The target is protein-L-isoaspartate carboxylmethyltransferase from Microbacterium, possibly a single domain of it: MPYRTQAVLQDWLDEFRAEGHEIHAHVALQDGSDGRDTGLVIVRLVNATTEMFMQPIAPGDYHWEITLQARPHDSVIAPDQLDELSAELQRAADLCRFLQEKSAQHDREAESERRPSGSS

The starting antibody Fv, with its heavy chain (HC) and light chain (LC) each numbered sequentially: VH: QVQLQESGPGLVKPSETLSLTCTVSGGSIGFYSWSWIRQPPGKGLEWIGYILNPRIRNYNPSLKSRVTISVDTAKNQFSLNLNSVTAADTAVYYCARTHYGFNDRYEFEFYTDVWGQGTPVTVSS VL: DIVMTQSPLSLPVTPGEPASMSCRSSQSLSASGGIDFLDWYLQKPGQSPQLLIYLAKNRYSGVSDRFSGSGSGTNFTLKISRVEAEDVGVYYCMQDFNWIYTFGPGTKVDIK

Structure prediction before any mutation:
Amino acid sequence: MPYRTQAVLQDWLDEFRAEGHEIHAHVALQDGSDGRDTGLVIVRLVNATTEMFMQPIAPGDYHWEITLQARPHDSVIAPDQLDELSAELQRAADLCRFLQEKSAQHDREAESERRPSGSS
Amino acid sequence: QVQLQESGPGLVKPSETLSLTCTVSGGSIGFYSWSWIRQPPGKGLEWIGYILNPRIRNYNPSLKSRVTISVDTAKNQFSLNLNSVTAADTAVYYCARTHYGFNDRYEFEFYTDVWGQGTPVTVSS
Amino acid sequence: DIVMTQSPLSLPVTPGEPASMSCRSSQSLSASGGIDFLDWYLQKPGQSPQLLIYLAKNRYSGVSDRFSGSGSGTNFTLKISRVEAEDVGVYYCMQDFNWIYTFGPGTKVDIK
Repeated sequence: MPYRTQAVLQDWLDEFRAEGHEIHAHVALQDGSDGRDTGLVIVRLVNATTEMFMQPIAPGDYHWEITLQARPHDSVIAPDQLDELSAELQRAADLCRFLQEKSAQHDREAESERRPSGSS
Repeated sequence: QVQLQESGPGLVKPSETLSLTCTVSGGSIGFYSWSWIRQPPGKGLEWIGYILNPRIRNYNPSLKSRVTISVDTAKNQFSLNLNSVTAADTAVYYCARTHYGFNDRYEFEFYTDVWGQGTPVTVSS
Repeated sequence: DIVMTQSPLSLPVTPGEPASMSCRSSQSLSASGGIDFLDWYLQKPGQSPQLLIYLAKNRYSGVSDRFSGSGSGTNFTLKISRVEAEDVGVYYCMQDFNWIYTFGPGTKVDIK
């Protein structure tokens, strides 16, 4: 499976933003400290006391998962903050689906480069 | 009330590894964000990095290749390793806690509020 | 990287008079909801930094109401309504917007 570097993920995040999507996100490099060497995408929520992060379900998988990080404190917010949190969550889901689609394209392109067009 | 205390050697030789530990008392290290910051003599503050949990570490890009931050939950401590030090790494080193929450008026809070006393480290042959 | 600048770098003050200092970032620190990820710290001589203002405008618990923060986006101001002798030290702004935190160079406040 193709390796998804921090630089590749940053390019995809930049592309997502260039399409007009506003999101407070960061691409962190994973150095294999948790057994993964793919970048981690972190989204900061301002209407909840949790950070959200995204990564492939497993090394080499093009499917992504979202983790809402456990925190020691409750998020106690007003109703209008809940509306804003809903919008933050929707933007994060959109980003995750975008990264998943880009990952699938990247895997297909890497497969093509490994087995160049001798079959055409 | 949470208190932080840095510990480690005050003198480190060039090319060796600087290792510091921050001991957390009056609270659990569990789920919080924990930072290392340094201040060279006569200069400003420089953020080194933070750890949120074993999976999330963010480091200053200028130091990233040399820095490791880790947590020992059993000892309620977090640590800094800075490899291959030079005289430029001479500084006072601080540990700090980042708060992420809401006040009693439902206002969002995000800030670094609890700091250790700082520990001076000199890199010299 | 987000570059932080502060002016003035040196600010002589007279006790009882107001003081003002500014902080500027190379890019916006604003997130949704009008939240600006800019904090102010005071480092008194020989001490660790202490938090004064968080998220541009909010006084940290226990901080005197003589301190106030304002601004948004890329331009921020810290004001002291009446300077006291204990306010001497270096005032740092810091951005915590992009997970790679950066401090400004500091404004050194001294009594004239």

Every structure and binding outcome here was predicted by computer, and none was measured.

With HC N58K, the binder was predicted to hold the target less tightly, so the starting design remained the current lead. The asparagine, in CDR-H2, had only grazed target H26, A28 and I42. A long, charged lysine may fit poorly there, but the mutant could not be placed reliably enough to tell.

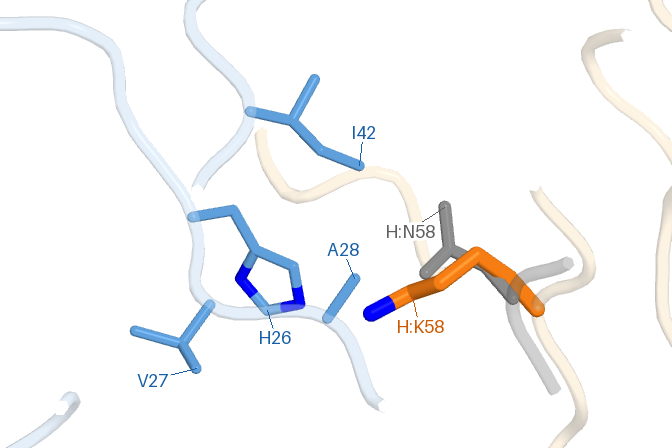
HC N58K near target H26, A28 and I42, with the old side chain gray, the new one orange and the target's residues blue. These views use one predicted model apiece and draw its polar contacts as dashes; some don't hold up in repeat predictions, and the text doesn't count them.

The modelled interface after LC G33K was plausibly as stable as before. This CDR-L1 glycine had made no lasting contact, whereas lysine lay against target E84 and formed a salt bridge with it. Exposed ion pairs often barely repay the cost of shedding water, which may explain the lack of gain. The replacement was not kept.

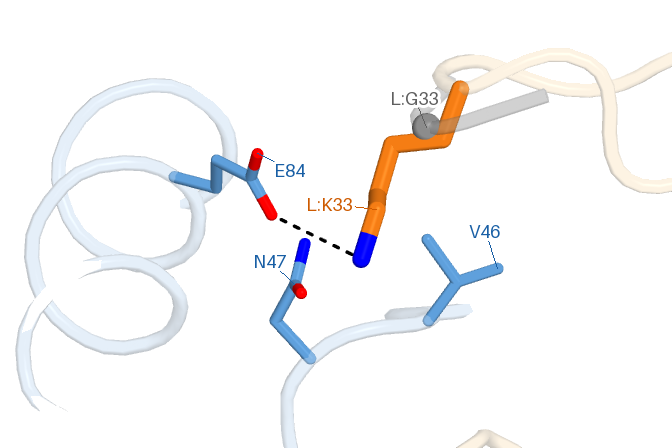
LC G33K with target V46, N47 and E84.

Comparing HC F102Y with the current lead, the predicted advantage went to the lead. The CDR-H3 phenylalanine had rested against target N47, A48, T49 and I77. Tyrosine adds only a hydroxyl, which might lack room or a partner there, although no dependable structure emerged to check this.

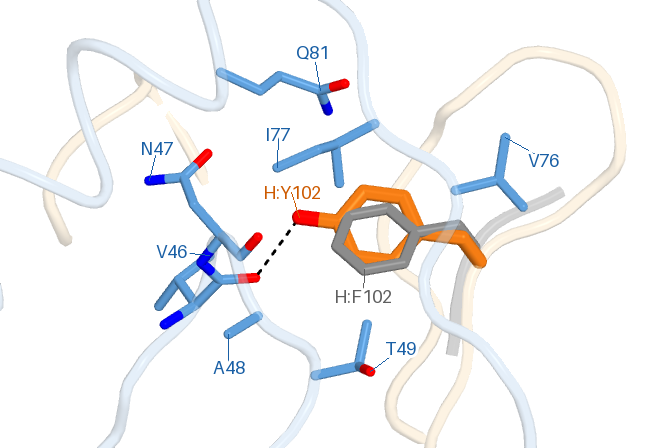
HC F102Y with target N47, A48, T49 and I77.

With HC Y100Q, the binder appeared in the model to bind more tightly, and this mutant became the current lead. In CDR-H3, tyrosine had hydrogen-bonded to the backbone of target L45 and T50 and pressed against T49, T50, E51 and R71. Glutamine retained only the L45 bond, so the contacts alone did not explain the gain. A slim, flexible amide may suit this polar stretch better than a bulky ring.

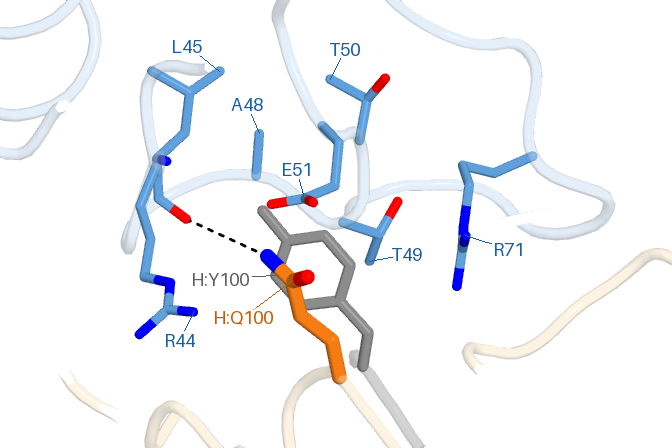
HC Y100Q with target L45, T49, T50, E51 and R71.

After LC W99F, the predicted interface was plausibly more stable, and the replacement joined HC Y100Q in the current lead. The CDR-L3 tryptophan had covered target H24, A25, H26, I42, V43 and R44, and phenylalanine reached all but V43. Elsewhere, LC F97 lost a backbone hydrogen bond with target R44, while HC I56 met target L40 and HC R57 bonded to target S33. The smaller ring perhaps let CDR-H2 settle closer.

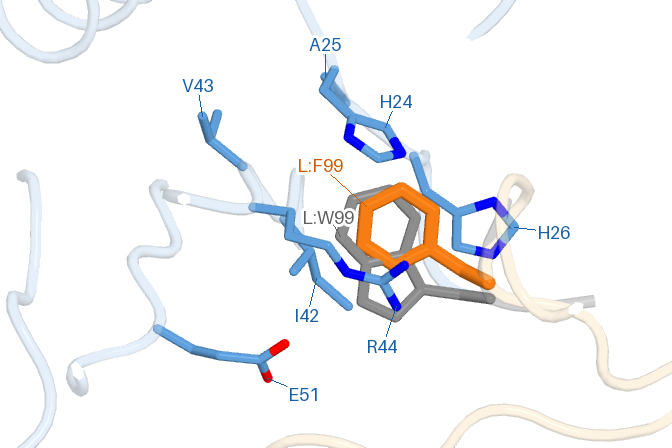
LC W99F with target H24, A25, H26, I42, V43 and R44.

LC S32I against the current lead was a tie in predicted binding, and the lead stood. Serine in CDR-L1 had just brushed target V46. Isoleucine leaned on target E88 instead, but the bond between HC R57 and target S33 disappeared, so a gain and a loss may have cancelled.

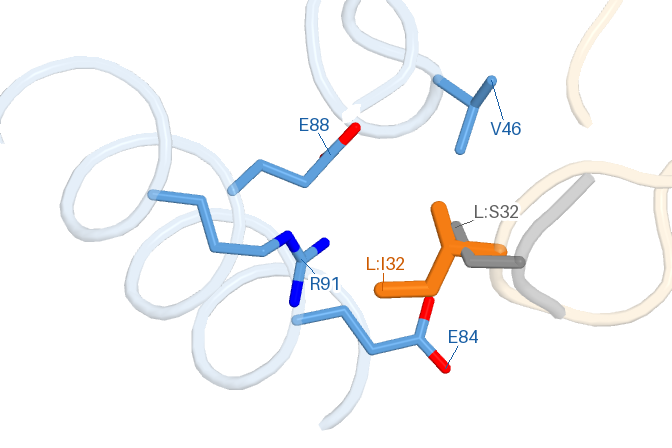
LC S32I with target V46, E84, E88 and R91.

With LC A31D, the binder was expected to bind less tightly, and the replacement was dropped. The CDR-L1 alanine had skimmed target H24, and aspartate did little more, skimming H24 and V46. LC F97 regained its bond with target R44, while HC Y32 parted from target P72. A carboxylate near the interface with no charged partner may have been the cost.

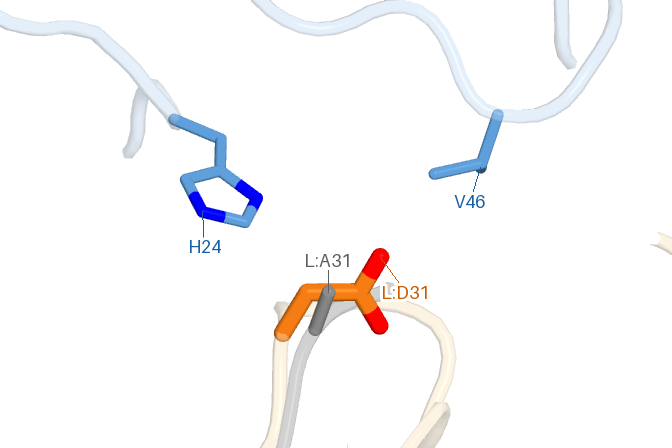
LC A31D with target H24 and V46.

The computed interface after HC T98R + HC Y106L + LC S32I + LC F97L was plausibly more stable, and the mutant became the current lead with all four. At HC 98 in CDR-H3, threonine had made no consistent contact. Arginine formed a salt bridge with target E51, though it also approached the like charge of target R44. HC L106 preserved the tyrosine's packing on target V76, I77 and A78 and its backbone bond with Q81.

LC I32 now lay against target E22, I23 and R91. LC L97 kept the backbone bond with target H24 but gave up the ring's packing there, and HC Y32 lost touch with target P72. Because the replacements arrived together, this mutant could not show which deserved the credit.

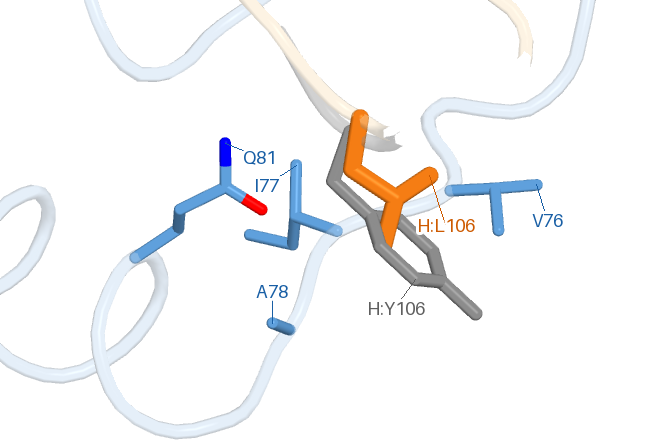
HC Y106L with target V76, I77, A78 and Q81.

Between LC F99W and the current lead, the prediction favored the lead by a wide margin. Tryptophan touched the same target residues as phenylalanine: H24, A25, H26, I42 and R44. HC N53 gained contact with target Q69, but HC R98 lost its salt bridge with target E51. The larger ring may have shifted how the antibody sat, consistent with the earlier preference for phenylalanine.

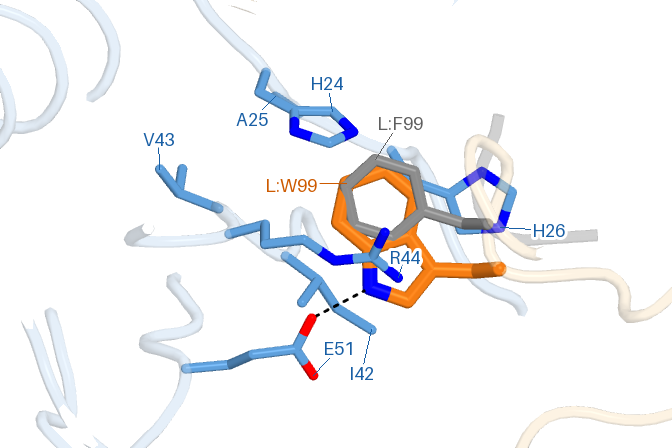
LC F99W with target H24, A25, H26, I42, R44 and E51.

With HC F108L + HC F110Q + LC D96E + LC F99Q, the binder was predicted to bind far less tightly, and none was kept. HC F108 had packed against target V46, HC F110 against target R44, and LC F99 across the patch around target H24 and I42. LC D96 had bonded to R44 through backbone. Removing these aromatic rings together probably stripped away much of the packing, but the mutant yielded no trustworthy pose and no single replacement could be blamed.

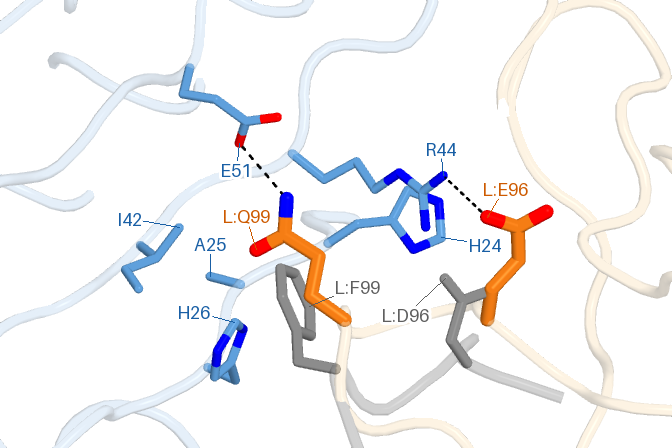
LC F99Q + LC D96E with target H24, A25, H26, I42 and R44.

After HC F108L alone, the modelled interface was plausibly less stable, and the lead stayed. Leucine at this CDR-H3 position still met target V46, although HC F31 lost its packing against target R71. Both side chains are hydrophobic, so the broad, flat ring may cover the valine better or hold the loop in better shape.

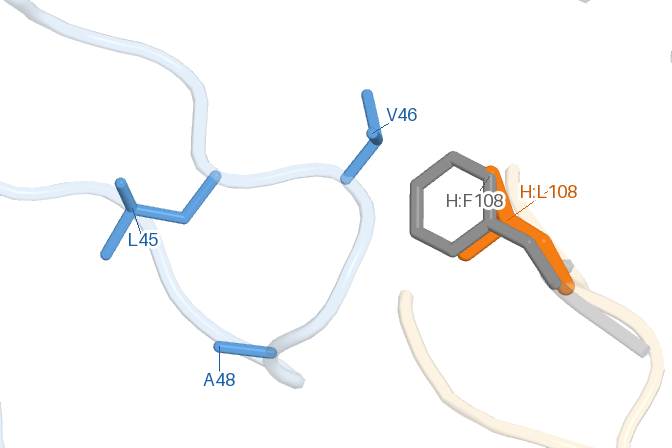
HC F108L with target L45, V46 and A48.

For HC L52K + HC R55K + LC F99W + LC I100K versus the current lead, the computed advantage lay with the lead. In CDR-H2, HC K52 kept the leucine's contact with target Q69 but not E51. HC K55 still touched target F53 and added hydrogen bonds with Q30 and Q55, while nearing the positive R36. LC W99 covered the same patch as phenylalanine, and LC K100 lost the isoleucine's contact with target H26.

The salt bridge from HC R98 to target E51 also vanished. LC F99W had broken it on its own, so the lysines were not necessarily at fault.

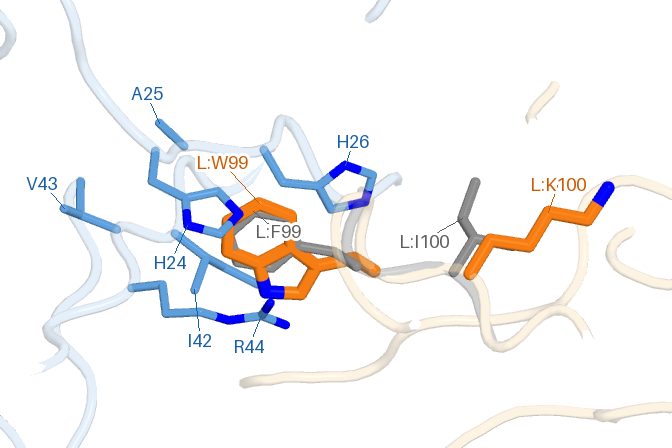
LC F99W + LC I100K with target H24, A25, H26, I42 and R44.

With HC N58D, the binder appeared far weaker in the prediction, and the replacement was discarded. In the current lead, asparagine hydrogen-bonded to target H26. Aspartate kept that bond and added one to target Q6, while HC R57 and HC Y59 engaged target L29. However, HC R98 left target E51 and R44, suggesting that the new contacts came with a less favorable seating. Neither charge tried at HC 58 matched the neutral amide.

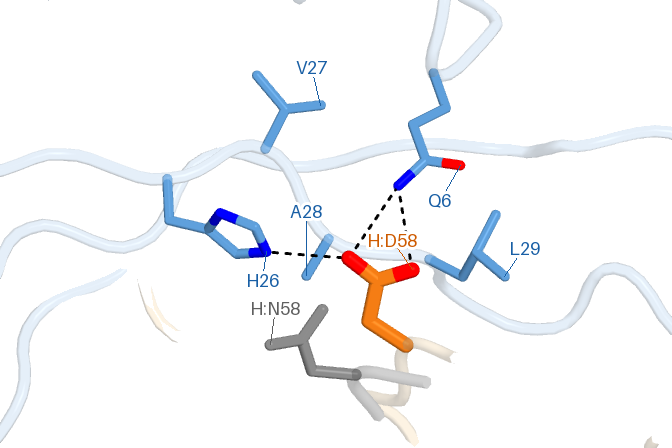
HC N58D with target Q6, H26, A28 and L29.

The predicted interface after HC R98Q was plausibly much less stable, so arginine stayed. Glutamine made no sustained contact, giving up the salt bridge with target E51 along with the repulsion from target R44. A new hydrogen bond from HC R55 to target Q55 did not compensate. This single replacement suggested that the salt bridge was worth considerably more than the nearby like charge cost.

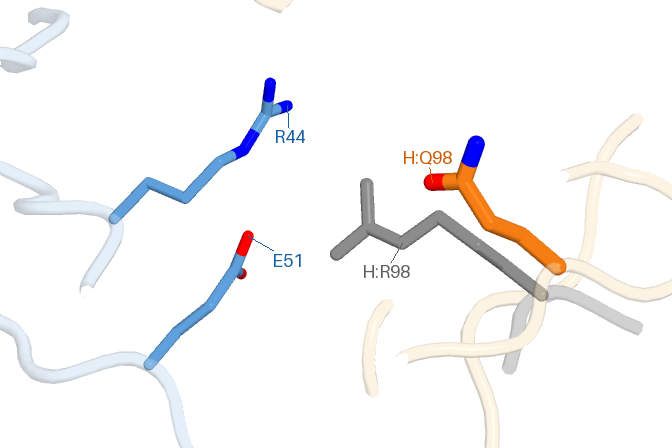
HC R98Q with target R44 and E51.

Setting LC F37Q against the current lead gave the lead a large predicted advantage. The CDR-L1 phenylalanine had packed against target H24 and R44, whereas glutamine offered only a hydrogen bond to R44. Contacts appeared elsewhere, including LC I32 with target H24, but HC Q100 and HC F102 lost target A48, and HC L106 lost target I77. The ring may therefore have both covered the target and helped to position CDR-H3.

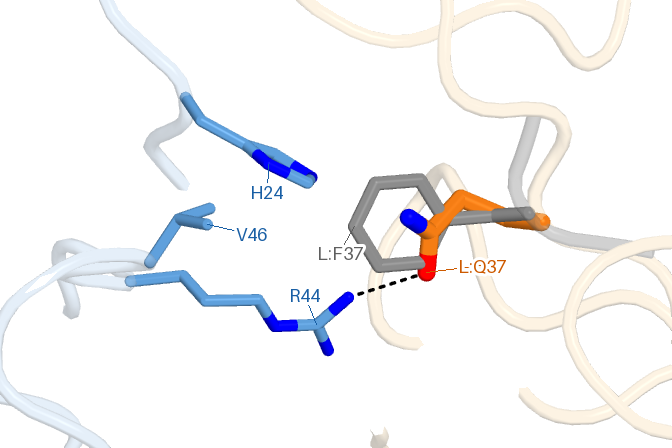
LC F37Q with target H24, R44 and V46.

With LC N98Y, the binder was computed to bind much less tightly, and the lead was unchanged. The CDR-L3 asparagine had scarcely reached target H26, while the tyrosine mutant made a backbone hydrogen bond with it. That did not account for the decline, though a bulky ring might have strained the loop beside LC F99.

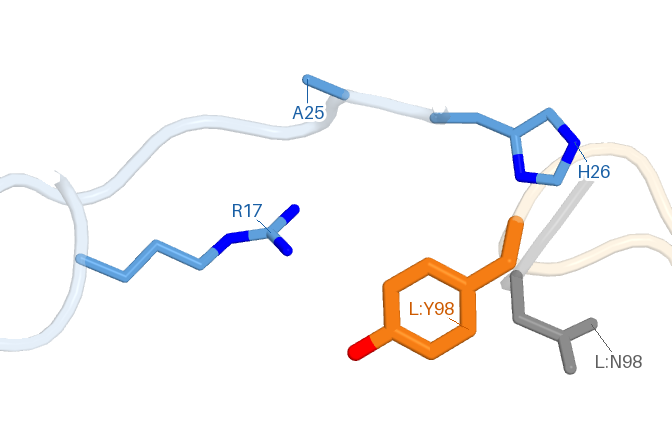
LC N98Y with target R17, A25 and H26.

After HC F110L, the modelled interface was plausibly less stable, and phenylalanine was retained. Its ring in CDR-H3 had lain against target R44, which leucine hardly reached. HC R98 also lost its salt bridge with target E51, and HC L106 slipped off target V76. An aromatic face can stack against arginine's flat, charged group, an interaction that leucine cannot reproduce.

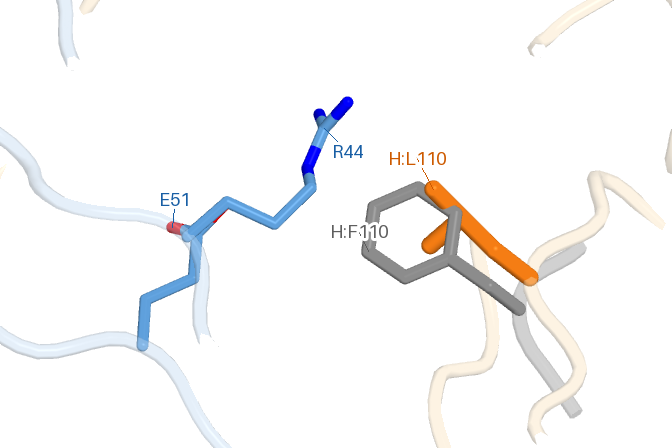
HC F110L with target R44 and E51.

The best design overall carried HC T98R + HC Y100Q + HC Y106L + LC S32I + LC F97L + LC W99F. It was predicted to bind far better than the starting design, with moderate confidence in its interface: VH: QVQLQESGPGLVKPSETLSLTCTVSGGSIGFYSWSWIRQPPGKGLEWIGYILNPRIRNYNPSLKSRVTISVDTAKNQFSLNLNSVTAADTAVYYCARRHQGFNDRLEFEFYTDVWGQGTPVTVSS VL: DIVMTQSPLSLPVTPGEPASMSCRSSQSLSAIGGIDFLDWYLQKPGQSPQLLIYLAKNRYSGVSDRFSGSGSGTNFTLKISRVEAEDVGVYYCMQDLNFIYTFGPGTKVDIK

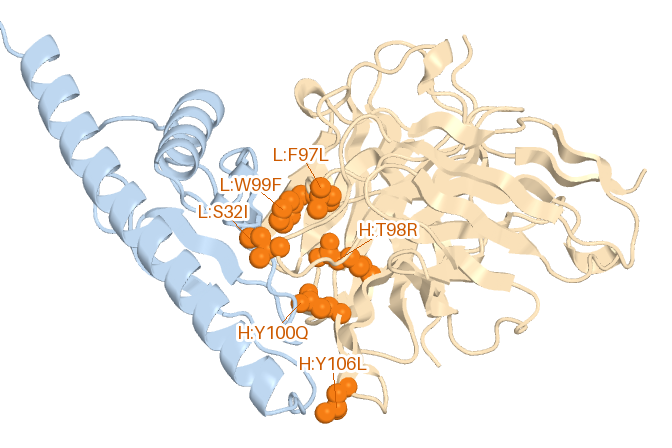
The final complex, with the target pale blue, the binder pale orange and the side chains that differ from the start as orange spheres.

The predictions favor a binder that surrounds target R44 and V46 with aromatic rings: phenylalanine at LC 37 and HC 110 for the arginine, and at HC 108 for the valine. They also favor phenylalanine over tryptophan at LC 99, against target H24, H26 and I42, and over tyrosine at HC 102, against target N47 to T49 and I77. Among polar residues, they prefer arginine at HC 98 to pair with target E51, glutamine at HC 100 to bond with the backbone of target L45, A48 and T50, and neutral asparagine at HC 58 beside target H26. Leucine at HC 106 and LC 97 and isoleucine at LC 32 were compatible with the best design, but none showed a benefit alone.

The predictions disfavor swapping those phenylalanines for leucine or glutamine where that was tried, placing a charge at HC 58 or aspartate at LC 31, and enlarging LC 98 or LC 99. Added contacts were a poor guide to predicted binding, especially when the salt bridge between HC R98 and target E51 was lost along the way.